# An antibody Fv against a DjlA N-terminal domain-containing protein

The target was a co-chaperone DjlA N-terminal domain-containing protein from Bacillota.

Target sequence: MFLNMLNERESKDFLELALIAMNINGIIKESEKAVFQTYKMETGLQDYELVGKDYNQLVTVFQASTKKVKKAIIIELAGVLDADEEVDENERKWIEKLGIDWGFRNTEIRKMVRWVEDFNDLLKEGYEYINNR

Starting Fv, numbered sequentially along each chain: VH: EVQLQESGPSLVKPSQTLSLTCSVTGDSVTSTYWSWIRKFPGNKLEYMGYIEKSGSAEYHPSLKSRISITRDTSKNQYYLQLNSVTTEDTATYYCARSGFEYWGQGTSVTVSS VL: DIVLTQSPATLSVTPGDSVSLSCRASQSVLIFLHWYQQKSHESPRLLIKYISTRESGIPSRFSGSGSGTDFTLSINSVETEDFGMYFCQQSLEEPVTFGGGTKLEIK

Predicted complex (target, then binder):
């Protein structure tokens, strides 16, 4: 949705970070795999081979990125984690740690995650109007 | 605080269905993903599958034709059914919460005539 | 399926020894390699995630290293409570797979 704000290097590093986010609970769900494929298409990186950067490397690389880019990443990662409905406690803690490591206040991070959850609820309601009645 | 407890028969005959229950306390079975794992004699671990927050389940490909993972939200339980068991299904069965910090104690199941 | 091969199968040591347990993957698992301990009659316990990140409450004598296909769990100065089974696990590709285990036993 917002990945067009990232340059090519940021997009590659975002895919590395997204893979870590999807692994928080030790299982990558089918819904998360589907969103990850959408990320590859949106960034034009269908053929990019992941190199396996760790969390600390990725946090450090993105320190040079703008606040807009960091917010877009937080929103997109909350979106993949909310793919099947709600962000669980472990996923929420992980997103909050990421935002804090990038210098955001916890309240800012929570507002972004809530926005993603509300957006997905509204989208679901829209489909119910289209499909069921 | 989160606790998981497996229950079910310790002995099942070949060709029957193995049915196990995982009872969860301290968390909701709808809050996250919940898994079944088994350990064979000889200490080999096999990930069997999981049930998502939505209630949809995903399974190990080798088991997909005979496994079912379901839940009952009113009882805060989730279930394993394994059809057409053989002696090779003899194992200790574990339920586990996503993140794998919380496991049940395991229940030993023998498949024998 | 990604096969994880652990060696040695059994490692006999005296408390106080330092040991290294090996896990080799049939293809790269990037950083998505985790270590578990299982003591007799207990469930598995997650020790280390993402090659080297210790879980909360895990003693500092446990450490992990490696990359890609070759990984090591190190136990510096083994204590009597450390005897048991150790498993590696990958979470990069379905199906999620475990190694065959290394038994750490008293000599």
């Amino acid at each position: 949705m917002f990945l067009n704000m990232l340059n090519e290097r940021e997009s590659k590093d975002f895919l590395e970070l997204a893979l870590i986010a999807m692994n928080i609970n030790g299982i990558i769900k089918e819904s998360e795999k589907a969103v990850f494929q959408t990320y590859k298409m949106e960034t034009g990186l269908q053929d990019y081979e992941l190199v396996g950067k760790d969390y600390n490397q990725l946090v450090t690389v993105f320190q040079a990125s703008t606040k807009k880019v960091k917010k877009a990443i937080i929103i997109e990662l909350a979106g993949v984690l909310d793919a099947d409905e709600e962000v669980d406690e472990n996923e929420r803690k992980w997103i909050e740690k990421l935002g804090i490591d990038w210098g955001f206040r916890n309240t800012e991070i929570r507002k972004m995650v809530r926005w993603v959850e509300d957006f997905n609820d509204l989208l679901k309601e829209g489909y119910e109007y289209i499909n069921n009645r | 605080e989160v606790q998981l407890q497996e229950s079910g028969p310790s002995l099942v005959k070949p060709s029957q269905t193995l049915s196990l229950t995982c009872s969860v306390t301290g968390d909701s079975v709808t809050s996250t993903y919940w898994s079944w794992i088994r350990k064979f004699p000889g200490n080999k671990l096999e990930y069997m599958g999981y049930i998502e927050k939505s209630g949809s389940a995903e399974y190990h490909p080798s088991l997909k034709s005979r496994i079912s993972i379901t839940r009952d939200t009113s009882k805060n339980q989730y279930y394993l059914q394994l059809n057409s068991v053989t002696t090779e299904d003899t194992a200790t069965y574990y339920c586990a919460r996503s993140g794998f910090e919380y496991w049940g104690q395991g229940t030993s199941v023998t498949v024998s005539s | 399926d990604i096969v994880l091969t652990q060696s040695p199968a059994t490692l006999s040591v005296t408390p106080g020894d330092s040991v290294s347990l090996s896990c080799r993957a049939s293809q790269s698992v990037l950083i998505f390699l985790h270590w578990y301990q299982q003591k007799s009659h207990e469930s598995p316990r997650l020790l280390i995630k993402y090659i080297s990140t210790r879980e909360s409450g895990i003693p500092s004598r446990f450490s992990g290293s490696g990359s890609g296909t070759d990984f090591t769990l190190s136990i510096n100065s083994v204590e009597t409570e450390d005897f048991g089974m150790y498993f590696c696990q990958q979470s990069l590709e379905e199906p999620v797979t475990f190694g065959g285990g290394t038994k750490l036993e008293i000599k």

All structures and outcomes were computed, with effects judged by an interface score rather than by experiment.

## The Asn25 loop and its neighbors

The first mutant was VH Y50W + VH G99S + VL F32L. VH Tyr50 had rested on target Ile27, VH Gly99 had made a backbone hydrogen bond with target Asn25, and VL Phe32 had covered target Leu19, Ile20 and Asn23. Predicted affinity was lower. VH Trp50 kept Ile27, but VH Ser99 lost the backbone bond and VL Leu32 no longer reached Ile20. A salt bridge from VL Glu94 to target Lys33 also disappeared. These losses probably outweighed the gains nearby.

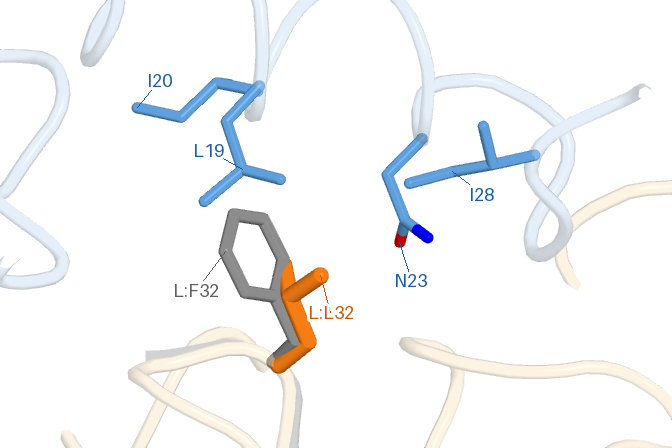
VL F32L beside target Leu19, Ile20 and Asn23, with the old side chain gray, the new one orange and target residues blue. Only one of the repeated predictions is pictured each time, with dashes for its possible hydrogen bonds; some don't hold up in repeat predictions, and the text doesn't count them.

VH S54A + VH G99R changed a serine with no steady contact and the glycine bonded to target Asn25. This mutant was far inferior by the score and could not be placed reliably on the target. A long, charged arginine may have been hard to fit beside that close backbone contact.

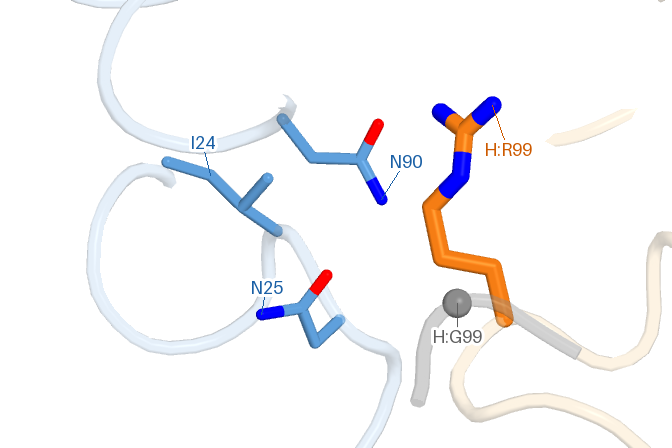
VH G99R with target Ile24, Asn25 and Asn90.

In VH Y33F + VL I31W, the original tyrosine had touched target Asn25 and hydrogen-bonded to Lys29, while the isoleucine had lain against target Ile20 and Gly52 to Asp54. Predicted affinity fell sharply, and the binding mode became uncertain. Either the missing hydroxyl or the bulky indole could have been responsible.

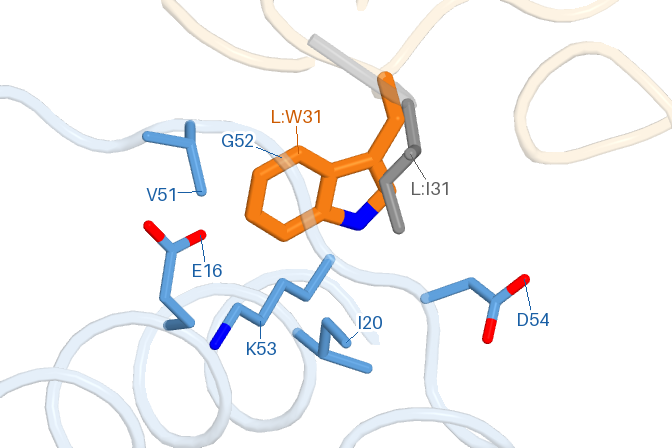
VL I31W with target Ile20, Gly52, Lys53 and Asp54.

VL L30V + VL L92H altered a leucine resting on target Leu50 and Gly52 and another that grazed target Leu19 and Ile28. The result was far inferior by the score, with no dependable model of the complex. Shortening one leucine and making the other polar may have weakened the fit to this largely nonpolar patch.

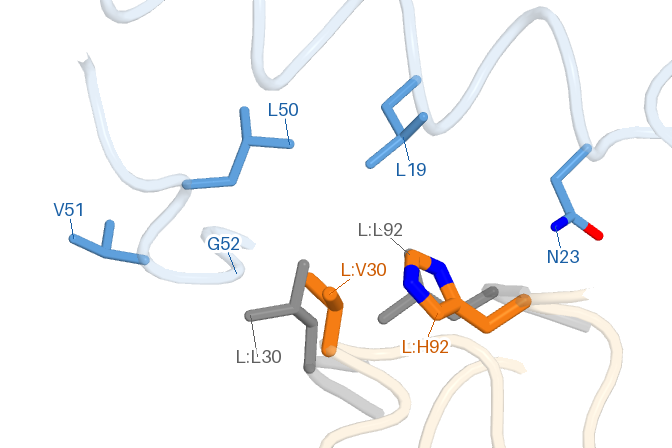
VL L30V + VL L92H with target Leu19, Leu50 and Gly52.

Next came VH E52K + VH G99Y + VL V96L. The glutamate had sat near the like charge of target Asp84, the glycine had bonded to target Asn25, and the valine had brushed target Gly26. Predicted affinity was lower. VH Lys52 met Glu85 without forming a salt bridge, and VL Leu96 only skimmed Gly26 and Ile27. VH Tyr99 lay against Asn25 and Asn90 but lost the backbone bond. Neighboring contacts with Gly26 and Ile27 also lapsed, suggesting that the ring had displaced the loop.

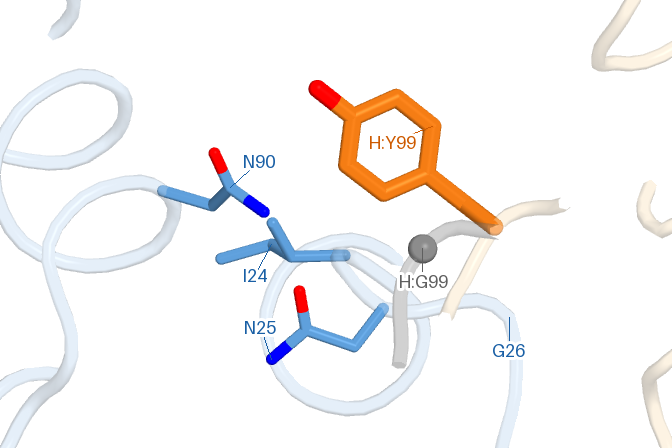
VH G99Y with target Asn25, Gly26 and Asn90.

VH F100Y + VL S91Y enlarged two residues that touched target Gly26; the phenylalanine had also covered target Ile27, and the serine had hydrogen-bonded to target Asn23. By the score the mutant was far inferior, and its placement was unresolved. A ring in place of the small serine plausibly crowded the loop, although the hydroxyl added at VH 100 could also have mattered.

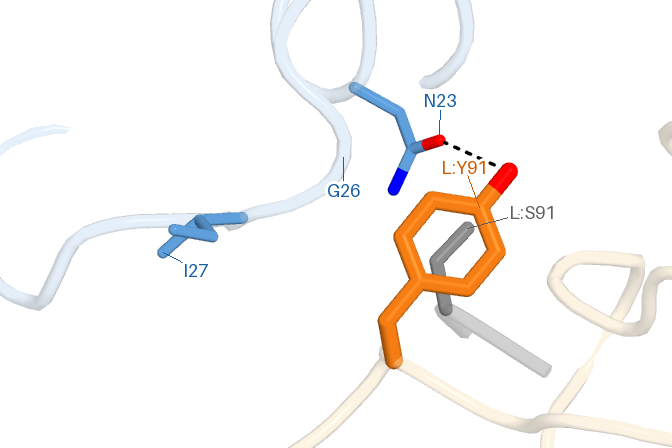
VL S91Y with target Asn23, Gly26 and Ile27.

VH S31Q + VL V96N replaced residues that had only light contact with target Asp88 and Gly26, respectively. Predicted affinity was essentially unchanged, so the starting Fv remained the working design. VH Gln31 stayed peripheral, and VL Asn96 hydrogen-bonded to the Gly26 backbone. That bond may only have repaid the cost of taking an amide out of water.

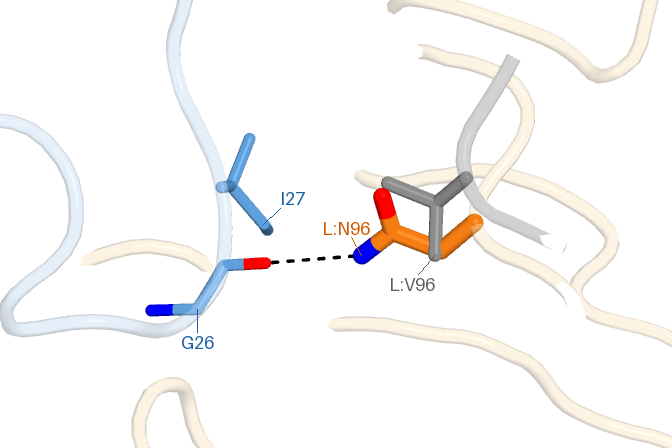
VL V96N with target Gly26 and Ile27.

## Leu19, Ile20 and Asn23, and the Asp88 edge

The mutant VH T32Q + VL F32M changed a threonine hydrogen-bonded to target Asp88 and the phenylalanine over target Leu19, Ile20 and Asn23. It was comparable by the score and was not retained. VL Met32 preserved those contacts, suggesting that a long nonpolar side chain could stand in for the ring. VH Gln32 lost its hydrogen bond, perhaps offset by a new salt bridge from VH Lys53 to Asp88.

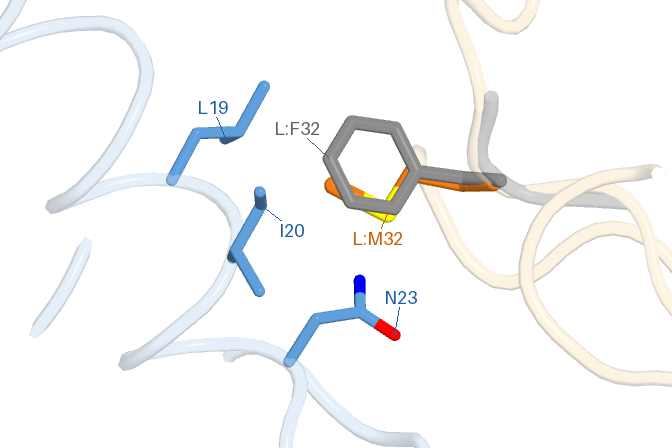
VL F32M with target Leu19, Ile20 and Asn23.

Before VH S31Y + VL I31M, the serine had grazed target Asp88, and the isoleucine had touched target Ile20, Gly52, Lys53 and Asp54. Predicted affinity dropped. VH Tyr31 gained contact with Asp88 and Glu89, but VL Met31 lost Lys53, VH Tyr47 left Ile27 and VH Phe100 left Gly26. Extra contact at the edge apparently did not compensate for a looser center.

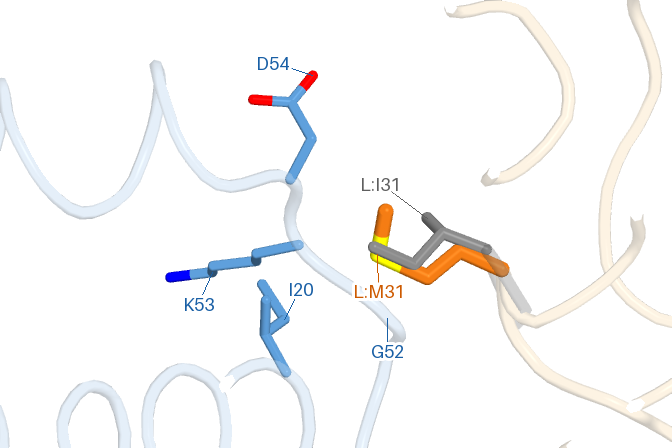
VL I31M with target Ile20, Gly52, Lys53 and Asp54.

VL F32L + VL S91L changed two neighbors of target Asn23: the ring lying against it and the serine hydrogen-bonded to it. This pair was far inferior by the score and gave no trustworthy pose. VL Leu32 had allowed a defined complex in the first mutant, so suspicion fell on VL Leu91, which added bulk and removed the hydroxyl.

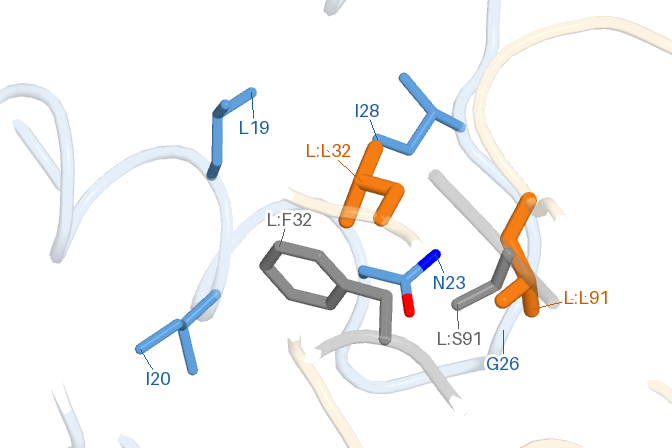
VL F32L + VL S91L with target Leu19, Ile20, Asn23 and Gly26.

VH S98R + VL F32M combined a change to the serine against target Asn25 with the methionine already tried over target Leu19, Ile20 and Asn23. Predicted affinity was much lower, and the complex was poorly defined. Since the methionine had been tolerated earlier, the arginine was the likelier cause, probably through crowding at Asn25.

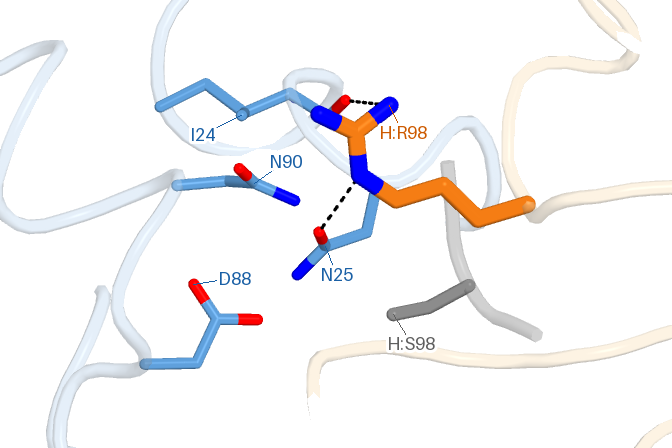
VH S98R with target Asn25, Asp88 and Asn90.

In VH E58D + VL L30M + VL S91M, the original residues had respectively brushed target Glu30, rested on target Leu50 and Gly52, and bonded to target Asn23. The mutant proved far inferior by the score, without a settled binding mode. Every larger replacement for VL Ser91 had now accompanied this result, hinting at a tight polar site, though none was tested alone.

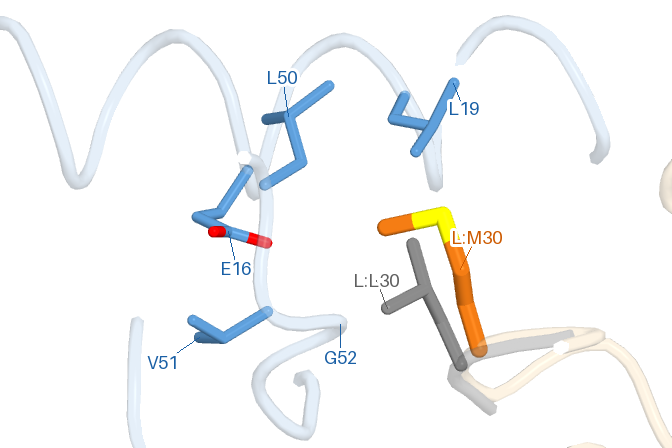
VL L30M with target Leu19, Leu50 and Gly52.

## The Asp84 loop and the center of the interface

VH E52Y + VL E55L + VL V96L replaced the glutamate near target Asp84, another with no steady contact, and the valine that grazed target Gly26. Predicted affinity was higher, and this became the working design. VH Tyr52 lay against target Lys29 and Glu85, VL Leu96 settled onto target Ile27, and VL Leu55 still had no steady partner. Relief of charge repulsion and added nonpolar contact probably both helped, but their shares could not be separated.

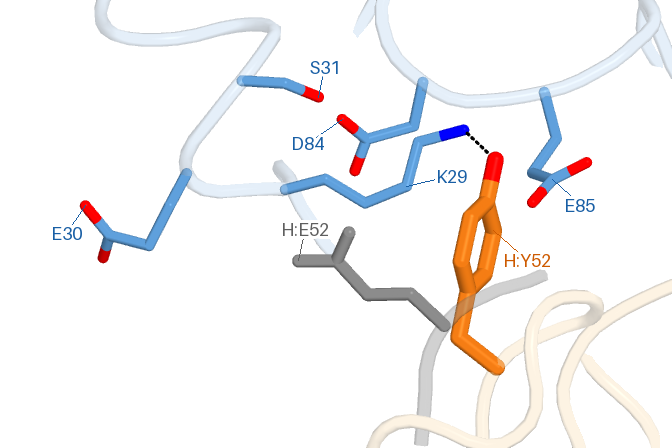
VH E52Y with target Lys29, Asp84 and Glu85.

On that background, VH S54Y + VL F32S altered a serine at the fringe of target Glu85 and the ring covering target Leu19, Ile20 and Asn23. It was far inferior by the score, and no reliable complex emerged. Serine was probably too small and polar to cover that patch, although the new tyrosine might also have interfered.

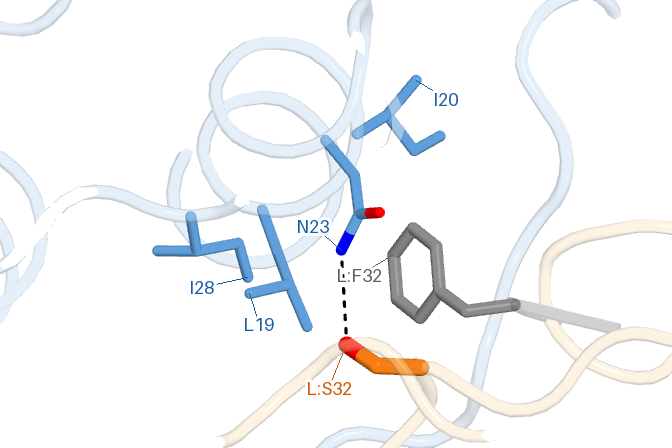
VL F32S with target Leu19, Ile20 and Asn23.

VH T32G + VL Y50G + VL L92P removed side chains hydrogen-bonded to target Asp88 and the target Asn23 backbone, and replaced a leucine lightly touching target Leu19, Asn23 and Ile28. Predicted affinity was far lower, with the pose left in doubt. Lost hydrogen bonds or a loop distorted by proline could each have accounted for it.

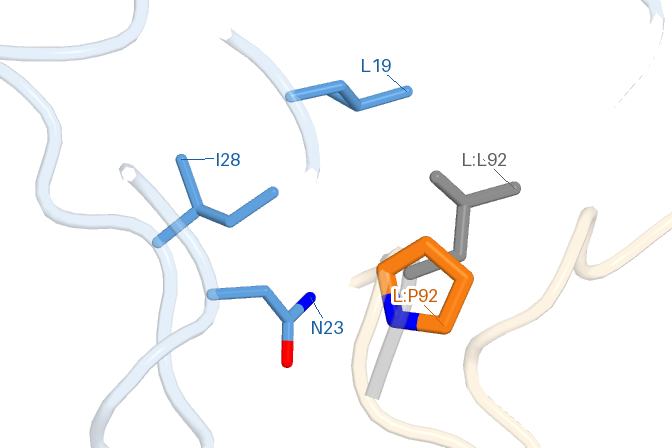
VL L92P, overlaid on the working design's pose, with target Leu19, Asn23 and Ile28.

VH Y33L + VH G99S changed the tyrosine, by then resting on target Asn25 and Ile27, and the glycine bonded to Asn25. The mutant was superior by the score, and both mutations were carried forward. VH Leu33 kept the tyrosine's contacts, and VH Ser99 this time preserved the backbone bond. VH Thr32 gained a hydrogen bond to Asn25, as did VH Arg97 and VH Ser98 to target Asn90, although VH Phe100 lost Ile27. The smaller residue at VH 33 may have let the loops settle closer. Serine had appeared in an inferior mutant too, so its value likely depended on its neighbors.

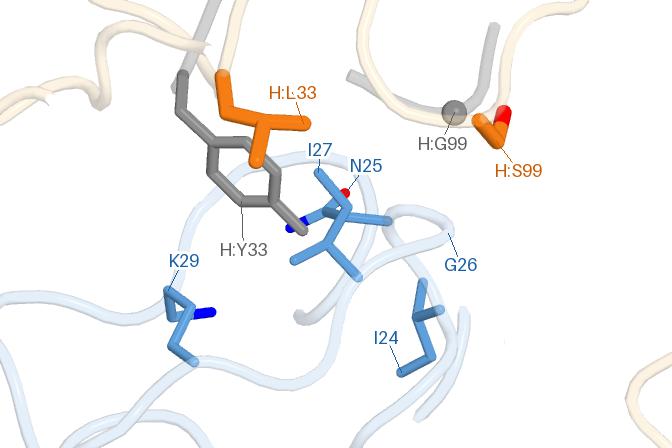
VH Y33L + VH G99S with target Asn25, Gly26 and Ile27.

VH Y52K + VL E94Q replaced the tyrosine, now against target Lys29 and Asp84, and a glutamate that touched target Ile27 near the like charge of target Glu30. Predicted affinity rose, and both were kept. VH Lys52 formed a salt bridge with Asp84 while touching Lys29 and Glu85, and the backbones of VH Lys53 and VH Ser54 bonded to Glu85. VL Gln94 hydrogen-bonded to the target Ile28 backbone. Better charge matching probably outweighed the loss of the recent VH Thr32 and VH Arg97 bonds. Lysine at VH 52 had earlier appeared in an inferior mutant, but alongside VH Tyr99 and without this salt bridge.

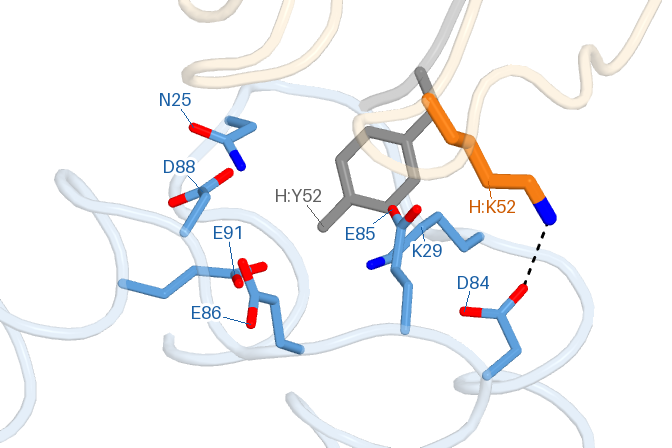
VH Y52K with target Lys29, Asp84 and Glu85.

## The whole interface

The best design carried VH Y33L + VH E52K + VH G99S + VL E55L + VL V96L + VL E94Q. Its predicted affinity was far higher than that of the starting Fv, and its interface was modelled with confidence.

Final sequence: VH: EVQLQESGPSLVKPSQTLSLTCSVTGDSVTSTLWSWIRKFPGNKLEYMGYIKKSGSAEYHPSLKSRISITRDTSKNQYYLQLNSVTTEDTATYYCARSSFEYWGQGTSVTVSS VL: DIVLTQSPATLSVTPGDSVSLSCRASQSVLIFLHWYQQKSHESPRLLIKYISTRLSGIPSRFSGSGSGTDFTLSINSVETEDFGMYFCQQSLEQPLTFGGGTKLEIK

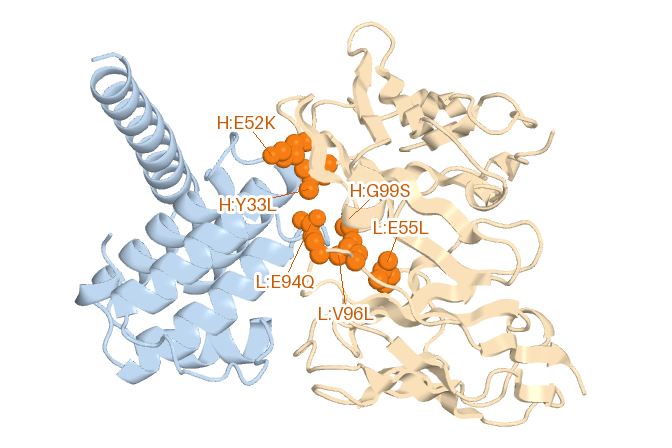
The final complex, with the target pale blue, the Fv pale orange and side chains that differ from the start as orange spheres.

At the center, the predictions favored small residues around target Asn23 to Gly26. Serines at VH 98 and VH 99 hydrogen-bonded to Asn25, and VL Ser91 and VL Tyr50 to Asn23. Target Ile27 took nonpolar cover from VH Leu33, VH Tyr50 and VH Phe100. Target Leu19 and Ile20 suited phenylalanine or methionine at VL 32, with VL Leu30 and VL Ile31 best left in place beside target Gly52.

Toward the acidic stretch from target Asp84 to Asp88, the models favored lysine at VH 52, supported by hydrogen bonds from VH Thr32, VH Lys53 and VH Ser54. Near target Glu30 they favored neutral glutamine at VL 94, although VH Glu58 remained close to that like charge.

The predictions argued against bulky side chains at VH 98, VH 99 and VL 91, a small polar residue at VL 32, and glutamate at VH 52. Because every mutant combined several mutations, these preferences remained inferences from the combinations tried.